# Substitutions in an antibody Fv against serine O-acetyltransferase

Target, bacterial serine O-acetyltransferase: MGKNTVFSHKGLGVVIGHDTIIGDNCKILHNVTIGGRAGIRANPIIGDNVLIGAGAILLGDIIIGNNVKIGAGSVVVKDIPNNQVVVGNPAKPIKK

Starting Fv, each chain numbered sequentially: VH: QVQLVQSGAELKKPGASVKLSCKASGYSSTDEFISWVKQATGQGLEWIGEIIPMIDLSYYNEKFKGRATLTADKSTSTAYMELRSLRSEDSAVYFCARHIRRRPSEIWGTGTTVTVSS VL: DIQMTQSPSSLSASVGDRVTITCKASDHIDDRLAWYQQKPGQAPRLLISGASNLATGVPSRFSGSGTGKDYTLTISSLQPEDFATYYCQQYDIMHSTFGGGTKVEIK

Predicted complex (target, then binder):
């Protein structure tokens, strides 16, 4: 886990898979799940300066780029390029 | 059609530093990981570390931590390895290798010979 | 770190022989095991990934097997171009470890 990465509310309700990689200066809100996907033996890799909204779910063999914002309750099962804001289930980019 | 072009041979004195380059000839993608591997003459392969260029995240073999630094320049698709405080034991061929995510290395550079002598 | 113990360190064989090389991991690696071939003056070439998956362009005489901690590379009928050094690699979790290598020489 990277430098200055913080968990809101001392990580209340956060579940992170053993092999997950998280970069620097991330903020992970409560009730976030980051882990493997059934049938896929790879956990997410998360870049720097990523904000993960409360209740978001990140699953499987995915890479989250730098400066990404993931909206609360989003379900992320695909790669997200740098500087994107994504929301929804499945999570999709929003313009702006 | 990714090709890895490594910098030329280096001759160094003990205590010096060396910075090796590894240039990809095609587009870099979020999937691209670059590993560095040492092979001293007559010896086996030794993993130094790897970098995820897109997010500039690097991991090191503990043996090299504190002496090796991996960096990447995405605009030129070039990865670098700097090795400081060189010793005679650092004389070796240094390979870079590309792999997709958490898969083994599929594409290798031809290696850069580093010779450290007094 | 996971240690990879490869054996034998060298062997002598003739064209046509069946060659078996083993690699033992110090802990379970969930089949994240690769085999490489290296000829003098060249970079390693990937032969096998995932313990048993043949890489593109690799002849079918090469095969990999094993699970857990114990893995095997088999060359079913050795060819002149197969005289080389072979390495296993575990690539589980961002830290990689190579075996010590097996040199296959002409008898």
């Amino acid at each position: 886990m990277g430098k200055n990465t913080v968990f809101s509310h001392k990580g209340l309700g956060v579940v992170i898979g053993h092999d997950t990689i998280i970069g620097d200066n991330c903020k992970i809100l409560h009730n976030v799940t980051i882990g493997g996907r059934a049938g896929i033996r790879a956990n997410p890799i998360i870049g720097d300066n990523v904000l993960i909204g409360a209740g978001a779910i990140l699953l499987g063999d995915i890479i989250i780029g730098n400066n990404v914002k993931i909206g609360a309750g989003s379900v992320v099962v695909k790669d997200i390029p740098n500087n994107q804001v994504v929301v929804g289930n499945p999570a999709k980019p929003i313009k702006k | 059609q990714v090709q890895l072009v490594q910098s030329g041979a280096e001759l160094k004195k003990p205590g010096a530093s060396v910075k090796l380059s590894c240039k990809a000839s095609g587009y870099s993608s979020t999937d691209e990981f670059i590993s560095w591997v040492k092979q001293a003459t007559g010896q086996g392969l030794e993993w130094i570390g790897e970098i995820i260029p897109m997010i500039d995240l690097s991991y090191y073999n503990e043996k090299f931590k504190g002496r090796a630094t991996l960096t990447a320049d995405k605009s030129t698709s070039t990865a670098y390895m700097e090795l400081r405080s060189l010793r005679s034991e650092d004389s070796a061929v240094y390979f870079c290798a590309r792999h997709i995510r958490r898969r083994p290395s599929e594409i290798w550079g031809t290696g850069t010979t580093v010779t450290v002598s007094s | 770190d996971i240690q990879m113990t490869q054996s034998p360190s060298s062997l002598s064989a003739s064209v046509g022989d069946r060659v078996t090389i083993t690699c033992k991991a110090s802990d379970h690696i969930d089949d994240r095991l690769a085999w490489y071939q290296q000829k003098p003056g060249q970079a390693p070439r990937l032969l096998i990934s995932g313990a048993s998956n043949l890489a593109t362009g690799v002849p079918s005489r090469f095969s990999g097997s094993g699970t857990g901690k114990d893995y095997t590379l088999t060359i079913s009928s050795l060819q002149p171009e197969d005289f080389a050094t072979y390495y296993c690699q575990q690539y589980d979790i961002m830290h990689s470890t190579f075996g010590g290598g097996t040199k296959v020489e002409i008898k």

All structures and outcomes here are computed with a structural model, so they are plausible but untested by experiment.

## 1. Heavy R101G

Heavy Arg101, in CDR-H3, forms salt bridges with target Asp61 and Asp79 and rests against Ile63. What happens when glycine replaces it?

Prediction: The modelled interaction gets weaker. The mutant has no reliable pose, probably because glycine offers neither charge nor a side chain to pack.

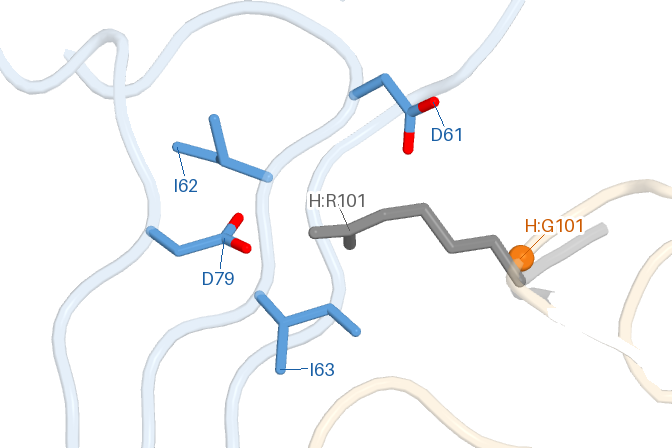
Heavy R101G overlaid on the parent's pose, with the old residue gray, the new orange, and target Asp61, Ile63 and Asp79 blue. Each close-up shows one of several predicted models, with close polar atoms joined by dashes; the description keeps to bonds found in a majority of the models.

## 2. Heavy R101E

How does glutamate compare with that arginine, which pairs with target Asp61 and Asp79?

Prediction: The mutant underperforms in silico. Its placement is uncertain, but the aspartates would be expected to repel another acid.

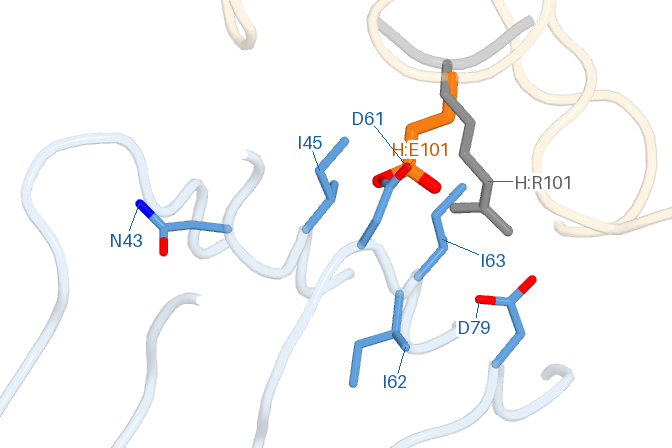
Heavy R101E with target Asp61, Ile63 and Asp79.

## 3. Heavy D31E

Heavy Asp31, in CDR-H1, lies near the like charge of target Asp79. What does a longer acid do?

Prediction: Predicted affinity falls. No dependable pose emerges, though glutamate may bring the negative charges closer together.

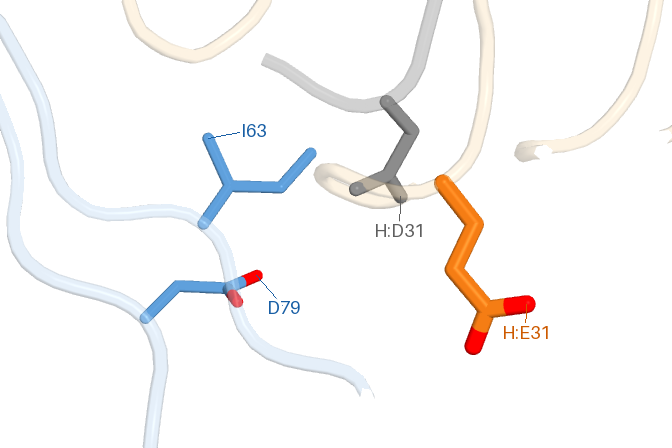
Heavy D31E with target Ile63 and Asp79.

## 4. Heavy E106D

Heavy Glu106, in CDR-H3, makes no lasting contact with the target. What follows from shortening it?

Prediction: The mutant is predicted to bind more tightly and becomes the parent. Heavy Asp106 also stays off the target, but CDR-H2 contacts change. Heavy Met54 and Ile55 reach target Ile63, and heavy Ile55 trades packing against target Gly47 and Asn66 for a backbone hydrogen bond to the latter. The effect seems indirect.

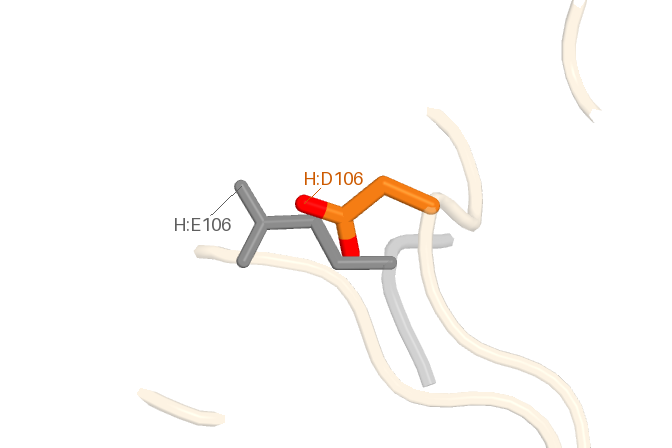
Heavy E106D, with no target residue near enough to draw.

## 5. Heavy R101G

In this parent, heavy Arg101 adds a hydrogen bond to the backbone of target Asp61 to its earlier contacts. How does glycine fare?

Prediction: By the model, the mutant is far less likely to bind. It cannot be placed reliably, suggesting that the arginine anchors the loop.

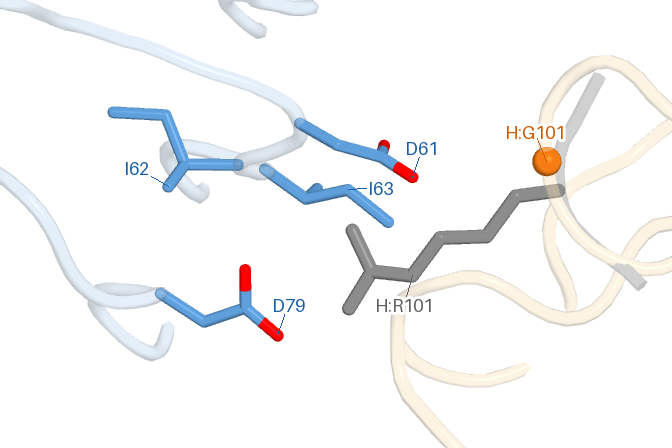
Heavy R101G overlaid on the parent's pose, with target Asp61, Ile63 and Asp79.

## 6. Heavy L57F

Heavy Leu57, in CDR-H2, only grazes target Ile45, Ile46 and Asp48. What does an aromatic ring change?

Prediction: The modelled interaction gets stronger, and the substitution is kept. Heavy Phe57 lies against target Ile21, Gly23, Ile45, Gly47 and Asp48, while the neighbouring binder backbone gains hydrogen bonds to target Asn66 and Asn82. The broad ring probably covers surface that leucine hardly reaches.

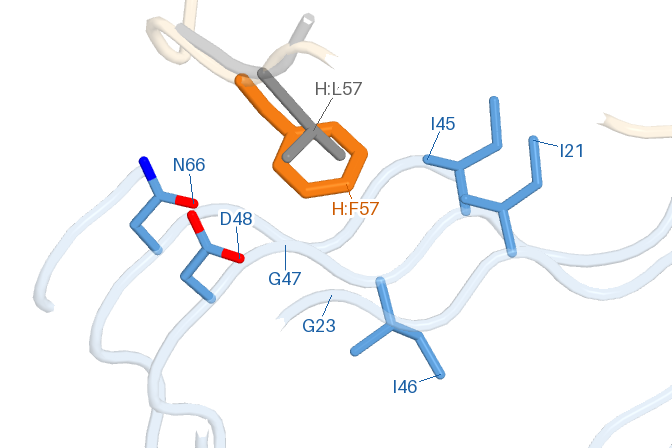
Heavy L57F with target Ile21, Gly23, Ile45, Gly47 and Asp48.

## 7. Heavy F57E and light R32G

Heavy Phe57 covers that patch, and light Arg32, in CDR-L1, hydrogen-bonds to the backbone of target Arg41 despite their like charges. What if they become glutamate and glycine?

Prediction: Binding is predicted to be weaker. Heavy Glu57 hydrogen-bonds to target Asn66 but sits near the negative Asp48, and light Gly32 just brushes target Arg41. Lost packing and repulsion may both contribute, though neither substitution is isolated.

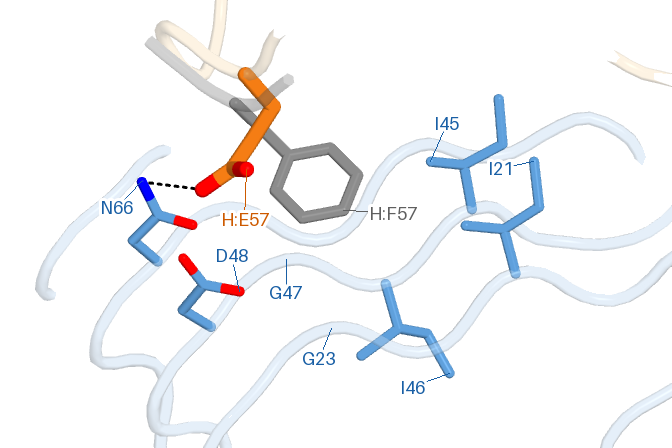
Heavy F57E with target Ile21, Asp48 and Asn66.

## 8. Heavy I52L and F57T

In CDR-H2, heavy Ile52 leans on target Ile45, part of the patch under heavy Phe57. How do leucine and threonine compare?

Prediction: This pair underperforms in silico. Heavy Leu52 scarcely reaches target Ile45, and heavy Thr57 only skims target Asp48. Looser packing at either site could be responsible.

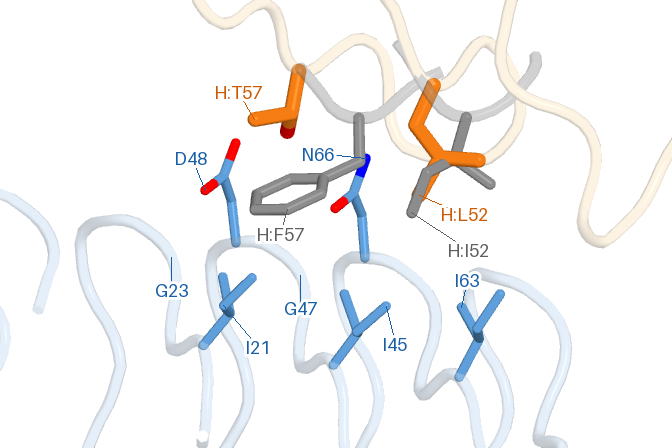
Heavy I52L and F57T with target Ile21, Ile45 and Asp48.

## 9. Light D92K

Light Asp92, in CDR-L3, sits near another acid, target Asp19. What does reversing its charge do?

Prediction: Predicted affinity falls. Light Lys92 makes only glancing contact with target Asp19, without a salt bridge, and CDR-H2 loses backbone hydrogen bonds to target Asn66 and Asn82. The local contacts do not explain the result.

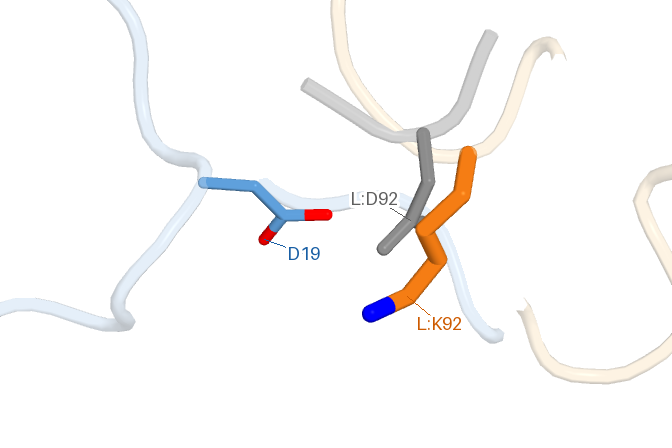
Light D92K with target Asp19.

## 10. Heavy R101G

Heavy Arg101 still engages target Asp61, Ile63 and Asp79. What does glycine do with heavy Phe57 present?

Prediction: The mutant is predicted to bind more weakly. Heavy Gly101 makes no persistent contact. Heavy Arg102 and light Arg32 take up target Asp61, apparently without making good the loss.

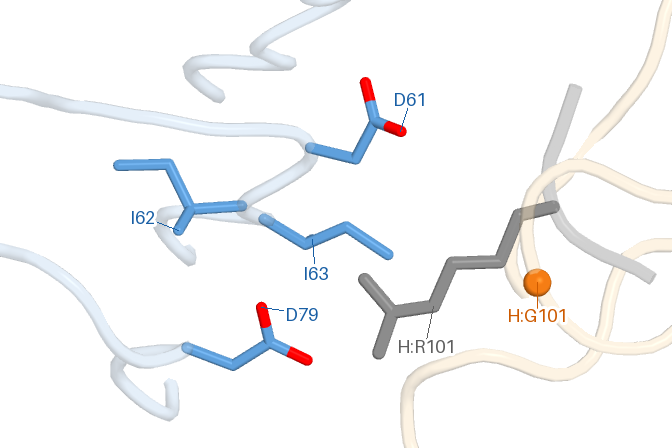
Heavy R101G with target Asp61, Ile63 and Asp79.

## 11. Heavy S29E

Heavy Ser29, in CDR-H1, has no regular partner on the target. What is the effect of an acid here?

Prediction: Predicted affinity is about the same, and the parent stays. Glutamate finds no partner either, so its charge probably matters little.

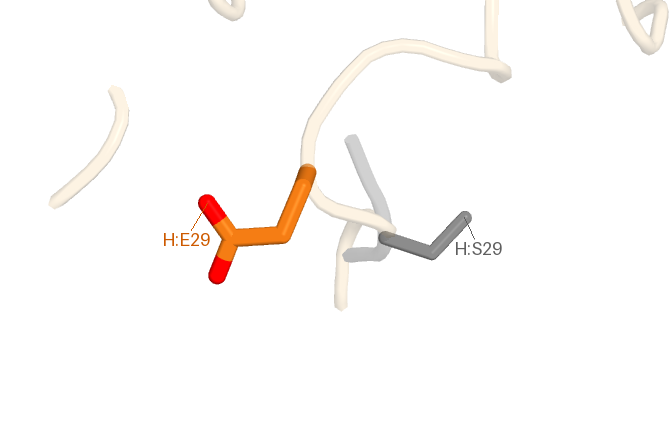
Heavy S29E, with the parent overlaid on the mutant's pose and no target residue in range.

## 12. Heavy I52F and light D31F

Heavy Ile52 contacts target Ile45, while light Asp31, in CDR-L1, grazes target Arg41. What if both become phenylalanine?

Prediction: The modelled interaction gets much weaker. A ring may crowd heavy position 52, but with no trustworthy pose and both changed together, the cause remains open.

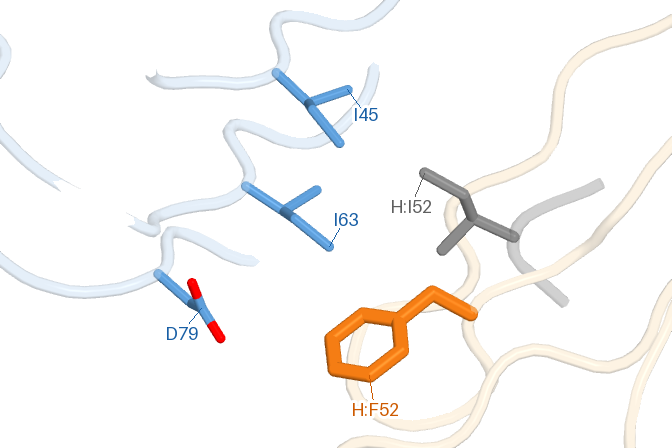
Heavy I52F with target Ile45, Ile63 and Asp79.

## 13. Heavy F33I

Heavy Phe33, in CDR-H1, sits against target Ile45 and Ile63. How does isoleucine, also hydrophobic, compare?

Prediction: Predicted affinity falls sharply. Heavy Ile33 holds no stable contact, and heavy Arg102 loses its hold on target Asp19, Ile21 and Ile45. The site seems to need the ring's reach and shape as well as its nonpolar character.

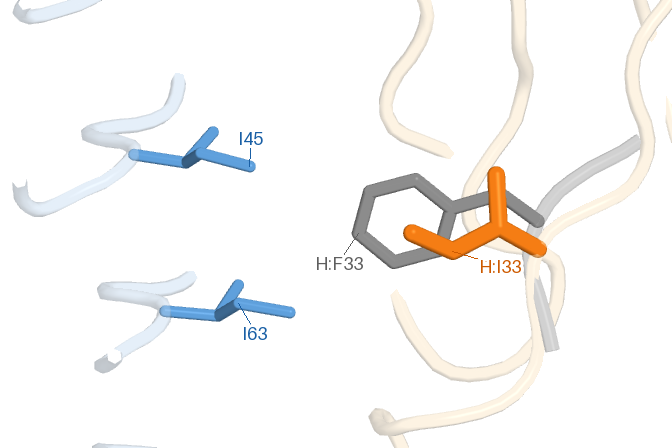
Heavy F33I with target Ile45 and Ile63.

## 14. Heavy Y59D and R101K

Heavy Tyr59, in CDR-H2, touches target Ile21, and heavy Arg101 bridges target Asp61 and Asp79. What do aspartate and lysine do in their places?

Prediction: The mutant underperforms badly in silico. The pose shifts, and heavy Asp59 is disengaged. Heavy Lys101 keeps the arginine's contacts except the salt bridge to target Asp61. Its compact charged group may span the acids poorly, but losing the tyrosine could matter as much.

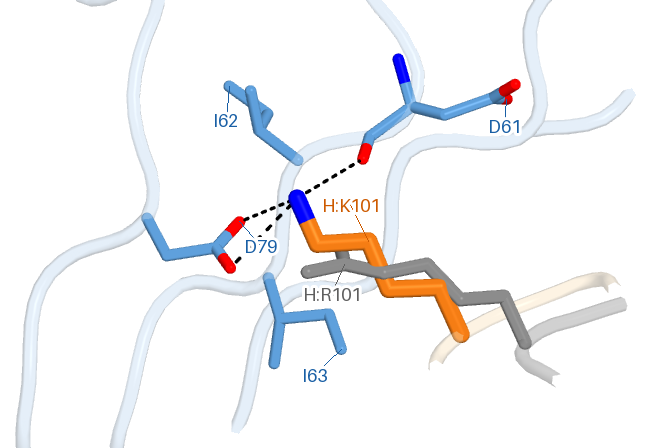
Heavy R101K with target Asp61, Ile63 and Asp79.

## 15. Heavy R101G and light D30Y

Heavy Arg101 pairs with target Asp61 and Asp79. Light Asp30, in CDR-L1, makes a salt bridge and a backbone hydrogen bond with target Arg41. What comes of glycine and tyrosine here?

Prediction: The model makes binding much less likely and settles on no clear pose. Heavy R101G is unfavorable alone, and removing the light chain's acid may add to the cost.

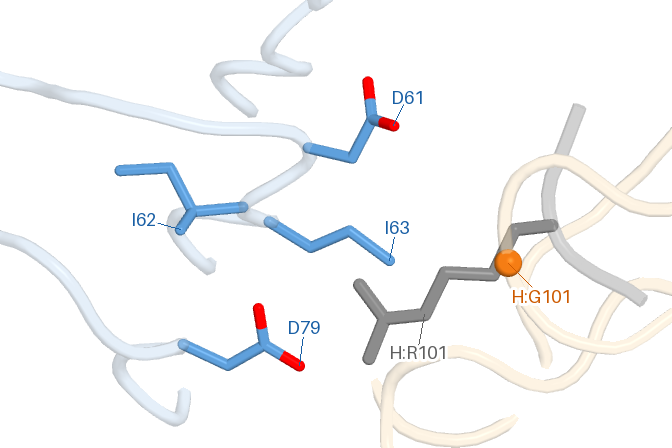
Heavy R101G with target Asp61, Ile63 and Asp79.

## 16. Heavy D31N and F57R

Heavy Asp31 lies near target Asp79, and heavy Phe57 covers the patch between target Ile21 and Asp48. What if they become asparagine and arginine?

Prediction: Predicted affinity rises, making this mutant the parent. Heavy Arg57 forms a salt bridge with target Asp48 and a hydrogen bond to the Ile46 backbone. Heavy Asn31 makes no lasting contact but removes a like charge. Both changes plausibly suit an acidic surface, and their contributions cannot be separated.

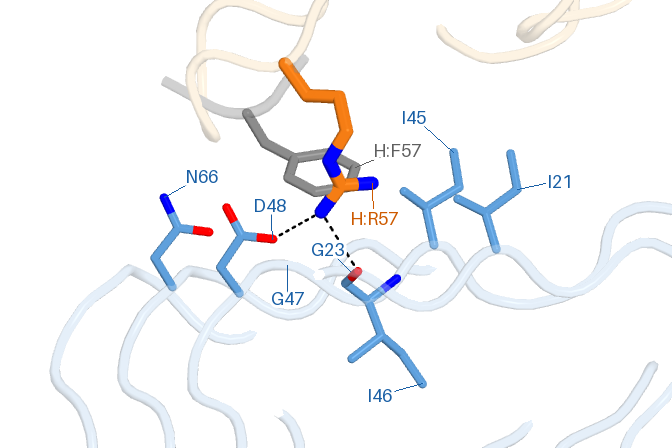
Heavy F57R with target Ile21, Ile46 and Asp48.

## 17. Light R32Y

Light Arg32 now forms a salt bridge with target Asp19. How does tyrosine fare in its place?

Prediction: The mutant is predicted to bind far more weakly. Light Tyr32 merely brushes target Arg41, and heavy Arg102 loses its hydrogen bond to the backbone of target Asp19. The salt bridge probably steadies this side of the interface.

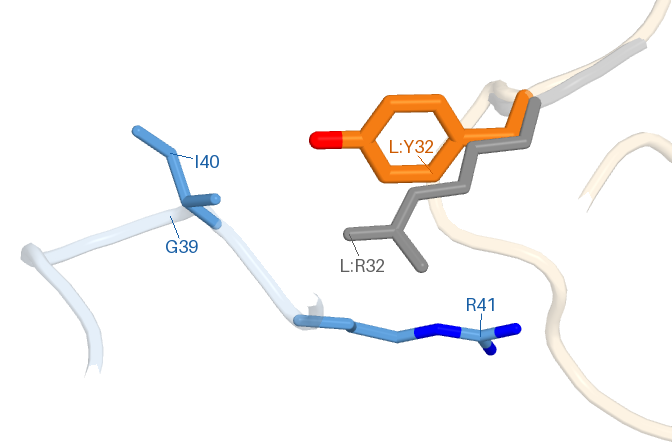
Light R32Y, with the parent overlaid on the mutant's pose, beside target Gly39, Ile40 and Arg41.

## What the predictions favor

The best design is mutant 16, which carries heavy D31N, L57R and E106D and far outperforms the starting Fv in silico.

Its sequence: VH: QVQLVQSGAELKKPGASVKLSCKASGYSSTNEFISWVKQATGQGLEWIGEIIPMIDRSYYNEKFKGRATLTADKSTSTAYMELRSLRSEDSAVYFCARHIRRRPSDIWGTGTTVTVSS VL: DIQMTQSPSSLSASVGDRVTITCKASDHIDDRLAWYQQKPGQAPRLLISGASNLATGVPSRFSGSGTGKDYTLTISSLQPEDFATYYCQQYDIMHSTFGGGTKVEIK

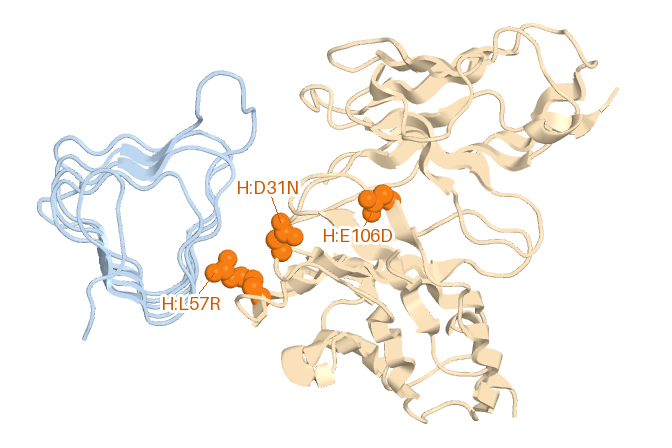
The final complex, with the target pale blue, the binder pale orange and side chains that differ from the start as orange spheres.

The predictions favor nonpolar side chains over the target's isoleucines. The ring of heavy Phe33 covers target Ile45 and Ile63, heavy Met54 joins it on the latter, and light Ile93 meets target Ile21 and Ile45. Heavy Ile55 rests on target Gly47, Gly65 and Asn66.

Around this patch, they favor complementary charges: heavy Arg101 at target Asp79, heavy Arg57 at target Asp48, light Arg32 at target Asp19, and light Asp30 at target Arg41. Heavy Arg102 adds hydrogen bonds to the target's backbone. Heavy position 57 also accepts phenylalanine, 31 may be best left neutral, and 106 prefers aspartate to glutamate despite making no steady contact.

The model argues against removing or reversing the charge at heavy 101, lengthening the acid at heavy 31, and putting isoleucine at heavy 33 or tyrosine at light 32. On the less certain evidence of paired substitutions, it also disfavors replacing heavy Ile52 or Tyr59 and placing a small or acidic residue at heavy 57.